Minibinder variants against a bacterial cell wall-associated hydrolase

The target is a bacterial cell wall-associated hydrolase, or possibly one domain of it. Its binding site spans a helix, several strands and nearby loops, and the binder is a helical miniprotein of 89 residues.

Target sequence: MIDIPPHFFEVTYQGAHYPGSPKVNGLQGGANCQVFAYELLRHHGLKVPDFRSSDLWEDTIHTQQVTHLQPLDILLWNKTPNSWGAHVGVYIGNNQAVHLSKVNHTAVIWTLEHFLEQPAYKVFIGAKRILNNDA

Starting binder sequence: SSEAEQLAPMMIIIVRERAGDARGTRRHERAVQRAASRRNFKAFERAMRRLIRAAGVPEKTAERLMRLVRKQSREIRRELRAKGGRHTD

Modelled complex:
């Protein structure tokens, strides 16, 4: 079971709190889907650069694309196959991911098929795994 | 990669995560990927049905997954007709 501290479910969506924004201070004052995901990964000791979704998808230095999911993988969805502006969530096992979205306002846990049932997330871009670069 | 090719990986992932033993599913996964890459939506739906059956998921789960497969295939076909055919990235 992936530990998600209760305060993560109290965070509200704030689009101005995106990776690299000067307004971001952890989860204080809200987060977008990426800041939320990256803070959860940091809680688990994983290093995540302040990538926007397309940079995250294209990165090969800090992350790798994977096709078999493990807990703490980052999942990306969009309306099209384009990674620009893609929505992100964190896989937590058991066919479930946690994510923060504008529509839901606060974080929720959905099954993977629930994501594909949503028009905004109908295309799965793929999954990214954080690399441990200490090797 | 087209929307059809991207649909196949997520559907395969979902079936793997629902299945307790994935060993019997590999040939069906390949058939799904082949059908998606050729944009053969009838073959894609058939291969998905066989994959879901091989994975041994409960009937109600299998029905939900097949409903999703048909819905997504229909949406992709509709979008391709609106754009006048196949487009590559």
């Amino acid at each position: 079971m992936i530990d998600i501290p209760p305060h993560f479910f109290e965070v509200t969506y704030q689009g101005a709190h995106y990776p690299g924004s000067p307004k971001v201070n952890g989860l204080q004052g809200g987060a977008n889907c990426q800041v939320f995901a990256y803070e959860l990964l940091r809680h688990h000791g994983l290093k995540v650069p302040d990538f926007r979704s397309s940079d995250l998808w294209e990165d090969t230095i800090h992350t790798q694309q994977v096709t078999h999911l493990q807990p703490l993988d980052i999942l990306l969805w969009n309306k099209t196959p384009n990674s620009w502006g893609a929505h992100v969530g964190v896989y937590i096992g058991n066919n479930q991911a946690v994510h923060l979205s504008k529509v839901n306002h606060t974080a929720v846990i959905w099954t993977l098929e629930h994501f594909l049932e949503q028009p905004a997330y109908k295309v799965f871009i793929g999954a990214k795994r954080i690399l441990n670069n200490d090797a | 990669s087209s929307e059809a090719e991207q649909l196949a990986p997520m559907m395969i992932i979902i079936v793997r995560e629902r299945a307790g033993d994935a060993r019997g599913t590999r040939r069906h996964e390949r058939a799904v990927q082949r059908a998606a890459s050729r944009r053969n939506f009838k073959a894609f739906e058939r291969a998905m049905r066989r994959l879901i059956r091989a994975a041994g998921v409960p009937e109600k789960t299998a029905e939900r997954l097949m409903r999703l497969v048909r819905k997504q295939s229909r949406e992709i076909r509709r979008e391709l007709r609106a754009k006048g055919g196949r487009h590559t990235d």

On the target, the helix supplies Leu112, Glu113, Leu116 and Glu117, the strands supply Tyr91, Val123, Phe124 and Ile125, and the loops add Thr67, His68, Leu69, Pro81, Asn95 and Lys122. The binder faces this surface with helices 1 and 4. All structures and effects described here are a structural model's predictions, unverified by experiment. Each step makes one mutation in the working design, meaning the best variant so far.

Step 1, E17P: predicted binding deteriorates sharply versus the starting design. Binder Glu17, in helix 1, hydrogen bonds to target Tyr91 and rests against both Tyr91 and Asn95. With proline, no reliable bound arrangement emerges. Proline cannot make that bond and probably distorts the helix too, so Glu17 stays.

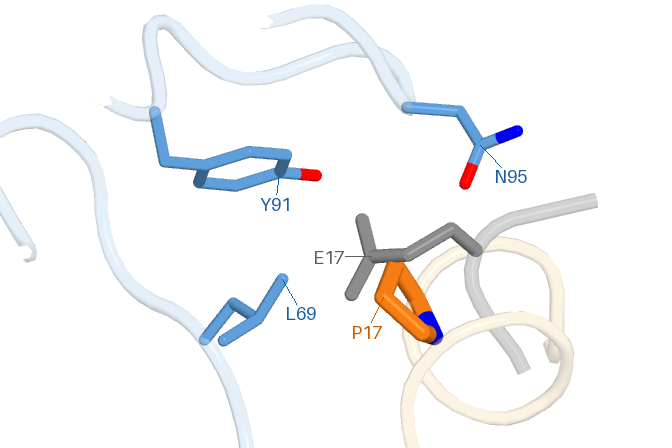
E17P, with the old side chain in gray, the new one in orange, and target Leu69, Tyr91 and Asn95 in blue. The close-ups each come from a single predicted structure, whose polar contacts are dashed; the text counts only contacts that most of the models share.

Step 2 is the M10S variant, which is predicted to bind the target about the same. Met10, in binder helix 1, lies against target Leu116 and Phe124. Serine gives up Leu116 but still touches Phe124 and hydrogen bonds to its backbone. The new bond, along with shifts in contacts elsewhere, may offset the lost nonpolar surface. The working design keeps Met10.

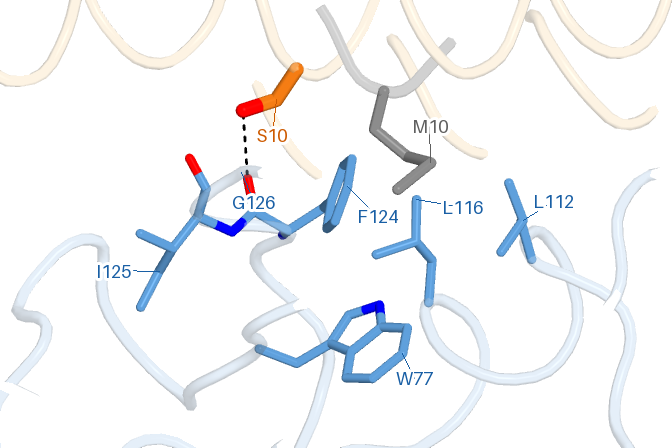
M10S, with target residues including Leu112, Leu116 and Phe124.

In step 3, the E3K change in binder helix 1 leaves predicted affinity essentially unaltered. Both side chains lean on target Pro81 and Val123. Lysine brings a positive charge near target Lys122, at no apparent net cost, and binder Gln6 gains contact with Val123. The mutation is not carried forward.

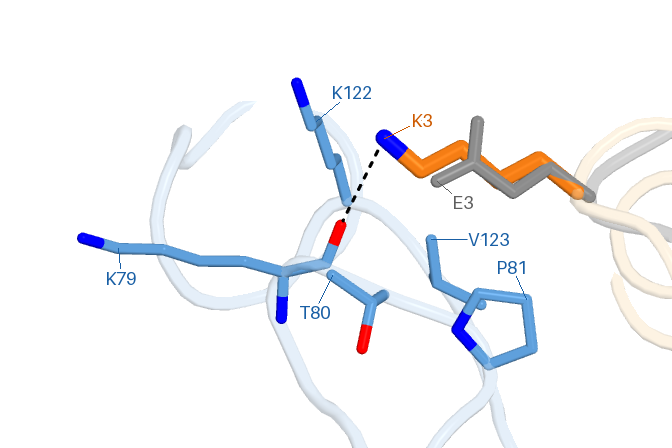
E3K, with target residues including Pro81, Lys122 and Val123.

Step 4, I14N: modelled binding falls far below that of the working design. Ile14, in binder helix 1, sits against target Leu112 and Glu113, whereas the asparagine variant cannot be placed on the target with confidence. A polar amide is probably a poor partner for the leucine. Ile14 stays.

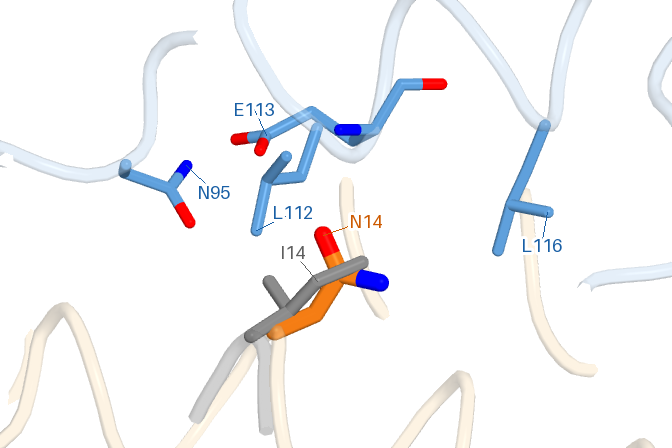
I14N laid onto the earlier design's pose, with target Asn95, Leu112, Glu113 and Leu116.

Step 5 is the R18H variant, which is predicted to bind far better. Arg18, in binder helix 1, touches target Asn95 and forms a salt bridge with Glu113, while histidine makes a hydrogen bond to Glu113. Among other shifts, binder Glu17 gains a bond to the target's Asn95 backbone and binder Glu3 pairs with target Lys122, though binder Arg64 loses its salt bridge to target Glu117. The shorter side chain may let helix 1 seat more favorably. R18H enters the working design.

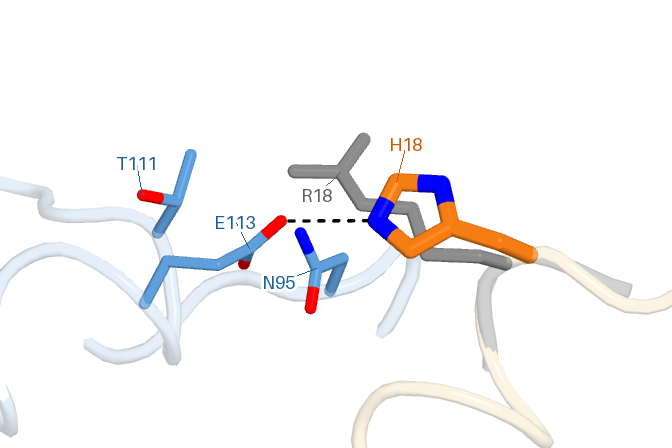
R18H, with target Asn95, Thr111 and Glu113.

In step 6, the E3R change increases the binder's predicted affinity. Glu3 has a salt bridge with target Lys122 and touches Val123. Arginine lies against both residues, despite sharing the lysine's charge. Packing by its long side chain may outweigh the repulsion, although lysine brought no gain here in the earlier background. E3R is carried forward.

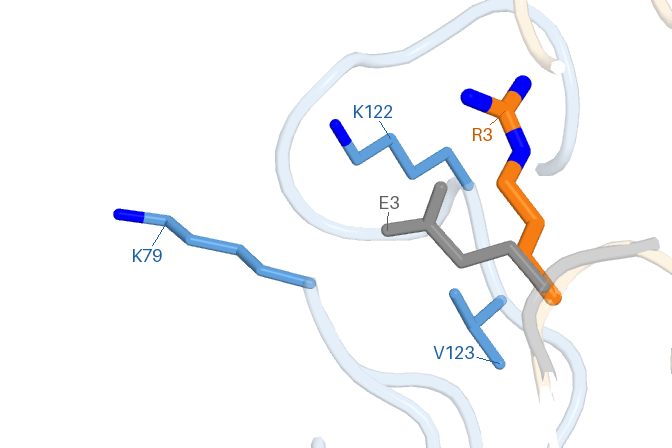
E3R, with target Lys79, Lys122 and Val123.

Step 7, Q6V: computed binding deteriorates greatly versus the working design. Gln6, in binder helix 1, now touches target Val123 and hydrogen bonds to the backbone of Phe124 and Ile125. Valine retains only the Val123 contact. Its lack of a polar group for that backbone probably explains the loss, and Gln6 stays.

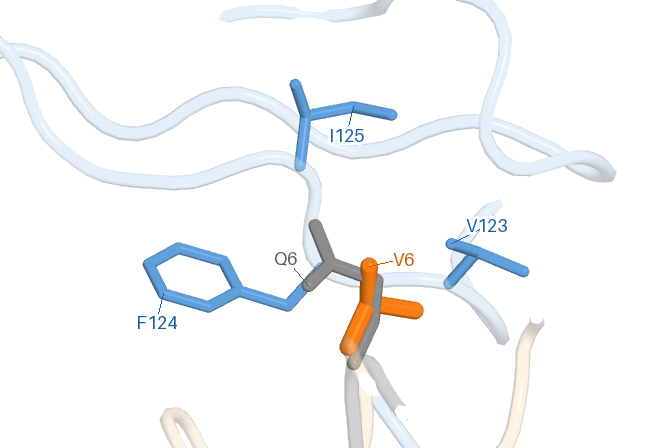
Q6V, with target Val123, Phe124 and Ile125.

Step 8 is the I14F variant, which is expected to bind far worse. Binder Ile14 fits against target Leu112 and Glu113, but phenylalanine yields no dependable model of the complex. Since the ring is also hydrophobic, size and shape seem to matter here as well as polarity. The mutation is dropped.

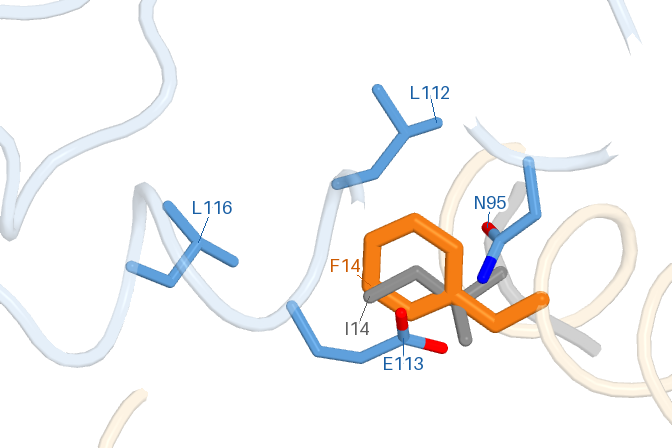
I14F, with target Asn95, Leu112, Glu113 and Leu116.

In step 9, the I52M change in binder helix 3 raises predicted affinity. Neither side chain makes consistent contact with the target. Binder Glu17 newly touches target Leu112, so the effect may be indirect, but the contacts do not really explain it. I52M joins the working design.

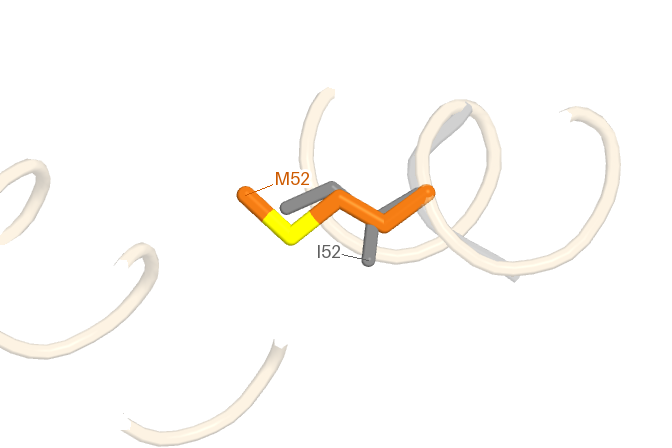
I52M, with no target residue close enough to be drawn.

Step 10, Q6K: predicted binding holds steady versus the working design. Like glutamine, the binder's lysine touches target Val123 and hydrogen bonds to the Ile125 backbone. It trades the bond to Phe124 for packing against Ile125. Unlike valine, it is long and can donate a hydrogen bond, which may be enough here. Gln6 is retained.

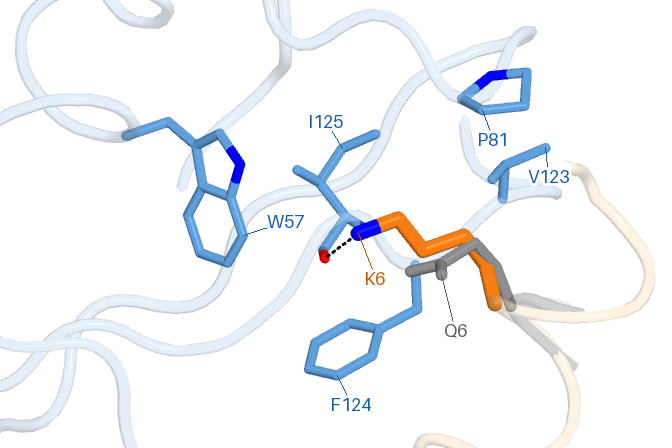
Q6K, with target residues including Val123, Phe124 and Ile125.

Step 11 is the L65H variant, which is modelled as binding far worse. At this position in binder helix 4, leucine and histidine both only graze target Glu113. Some contacts form elsewhere, but binder Gln6 loses its bond to target Ile125, and binder Glu17 loses its bond to target Asn95 and its contact with Leu112. Histidine may disturb the binder's own packing and so shift helix 1. Leu65 stays.

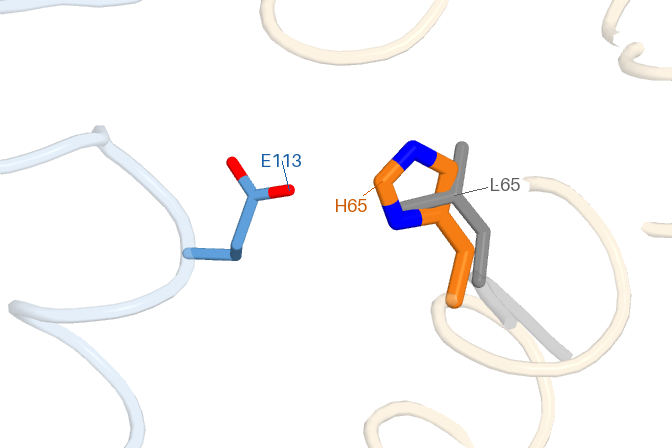
L65H, with target Glu113.

In step 12, the R3Y change decreases the binder's predicted affinity. Arg3 rests on target Lys122 and Val123, whereas tyrosine merely brushes these and Lys79. Binder Gln6 and Gln72 also lose their hydrogen bonds to the target backbone. A rigid ring may follow this surface less well than a flexible chain. Arg3 is kept.

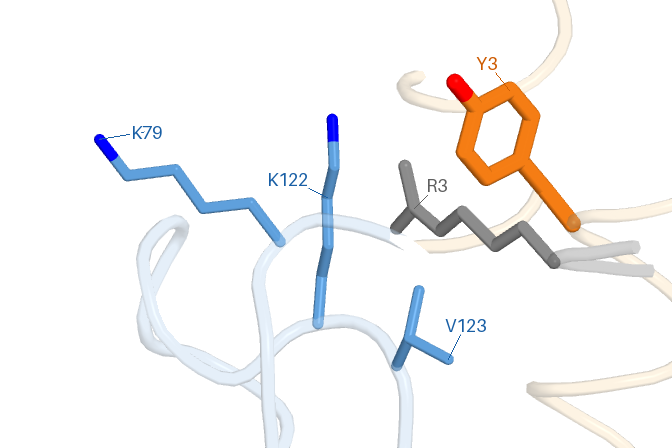
R3Y, with target Lys79, Lys122 and Val123.

Step 13, R16K: computed binding drops steeply versus the working design. Arg16, in binder helix 1, hydrogen bonds to the backbone of target Thr67 and to His68, against which it also lies. Lysine holds no lasting contact, and binder Gln6 and Ile13 lose contacts with target Phe124. Positive charge alone seems unable to replace arginine's flat, multiply bonding guanidinium group. Arg16 stays.

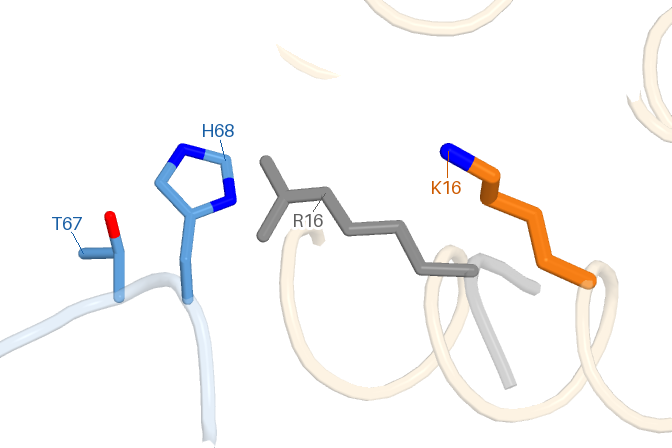
R16K, with target Thr67 and His68.

Step 14 is the L65K variant, which is predicted to bind much worse. Lysine forms a salt bridge with target Glu113, which binder Leu65 hardly reaches. However, binder Gln6 loses its bonds to the target backbone, and binder Glu17 no longer lies against target Tyr91. As with histidine, removing leucine may unsettle the binder's helices. The mutation is not kept.

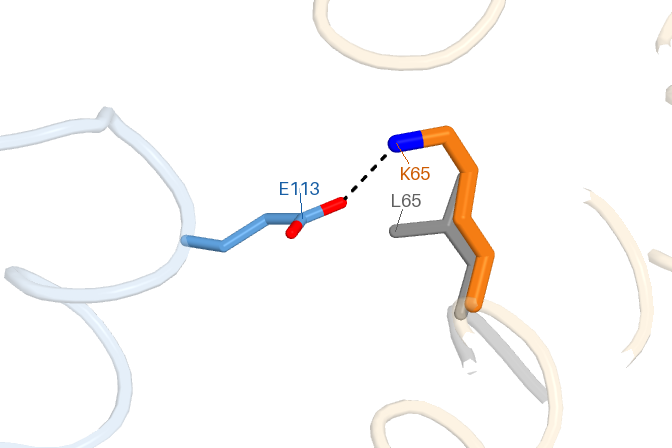
L65K, with target Glu113.

In step 15, the R16Y change greatly lowers the binder's expected affinity. Arginine's bonds to target Thr67 and His68 disappear, and tyrosine finds no stable contact in their place. Binder Gln6 and Glu17 lose contacts too. An aromatic ring seems no more able than lysine to hold this loop, so Arg16 remains.

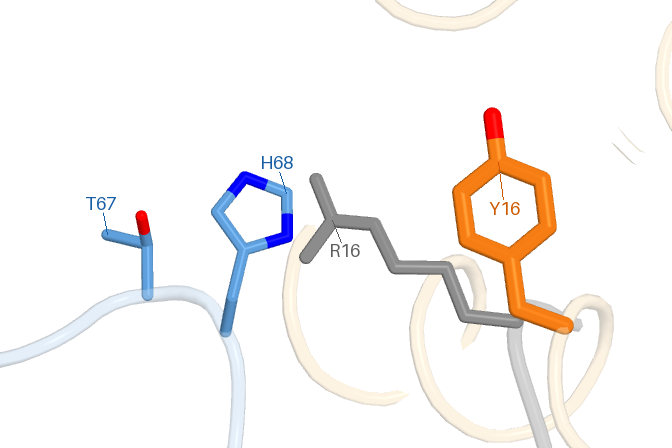
R16Y, with target Thr67 and His68.

Step 16, I14F, now with Met52 present: predicted binding deteriorates sharply versus the working design. Phenylalanine keeps isoleucine's contacts with target Leu112 and Glu113 and adds Leu116. Although other contacts form too, binder Arg16 loses its bond to target His68, and binder Gln6 and Met10 come away from target Val123 and Leu112 respectively. The bulky ring may push helix 1 out of position. Ile14 stays.

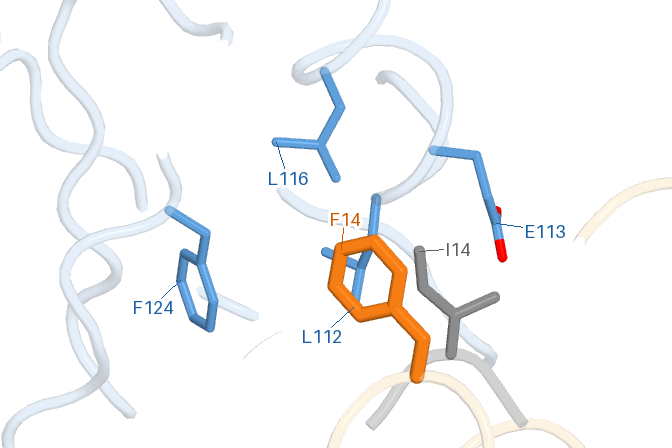
I14F, with target Leu112, Glu113, Leu116 and Phe124.

The best design overall carries E3R, R18H and I52M. It is predicted to bind far better than the start, and its interface is modelled with confidence.

Final binder sequence: SSRAEQLAPMMIIIVREHAGDARGTRRHERAVQRAASRRNFKAFERAMRRLMRAAGVPEKTAERLMRLVRKQSREIRRELRAKGGRHTD

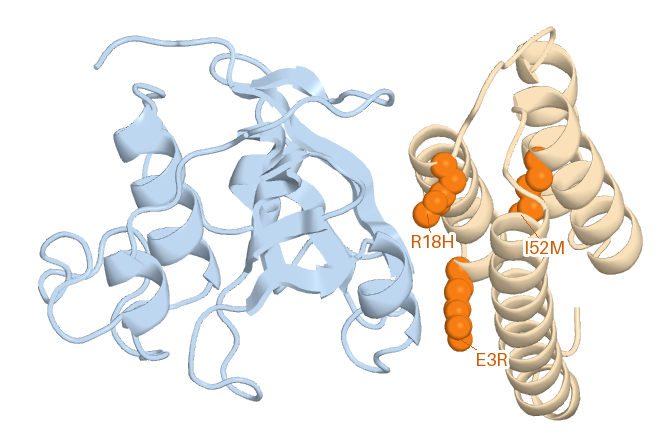
The final complex, with the target in pale blue, the binder in pale orange, and the side chains changed by E3R, R18H and I52M as orange spheres.

The predictions favor a binder whose helix 1 carries the interface. It needs a compact hydrophobic residue, Ile14, against target Leu112 and Glu113, and well-placed hydrogen bonding groups around it. Binder Arg16 serves target Thr67 and His68, binder Glu17 serves target Tyr91 and Asn95, and binder His18, much preferred to arginine, serves target Asn95 and Glu113. Binder position 6 calls for a long donor, glutamine or lysine, that reaches the target backbone at Ile125. Arginine does best at binder position 3 despite the nearby positive charge, while position 10 accepts methionine or serine. Away from the main contacts, the predictions favor Met52 and Leu65 in the binder.

The binder changes they advise against are proline at 17, asparagine or a bulky ring at 14, lysine or tyrosine at 16, a short nonpolar side chain at 6, tyrosine at 3, and histidine or lysine at 65. In these models, an added salt bridge or packing contact is a poor trade when it comes at the expense of helix 1's overall fit.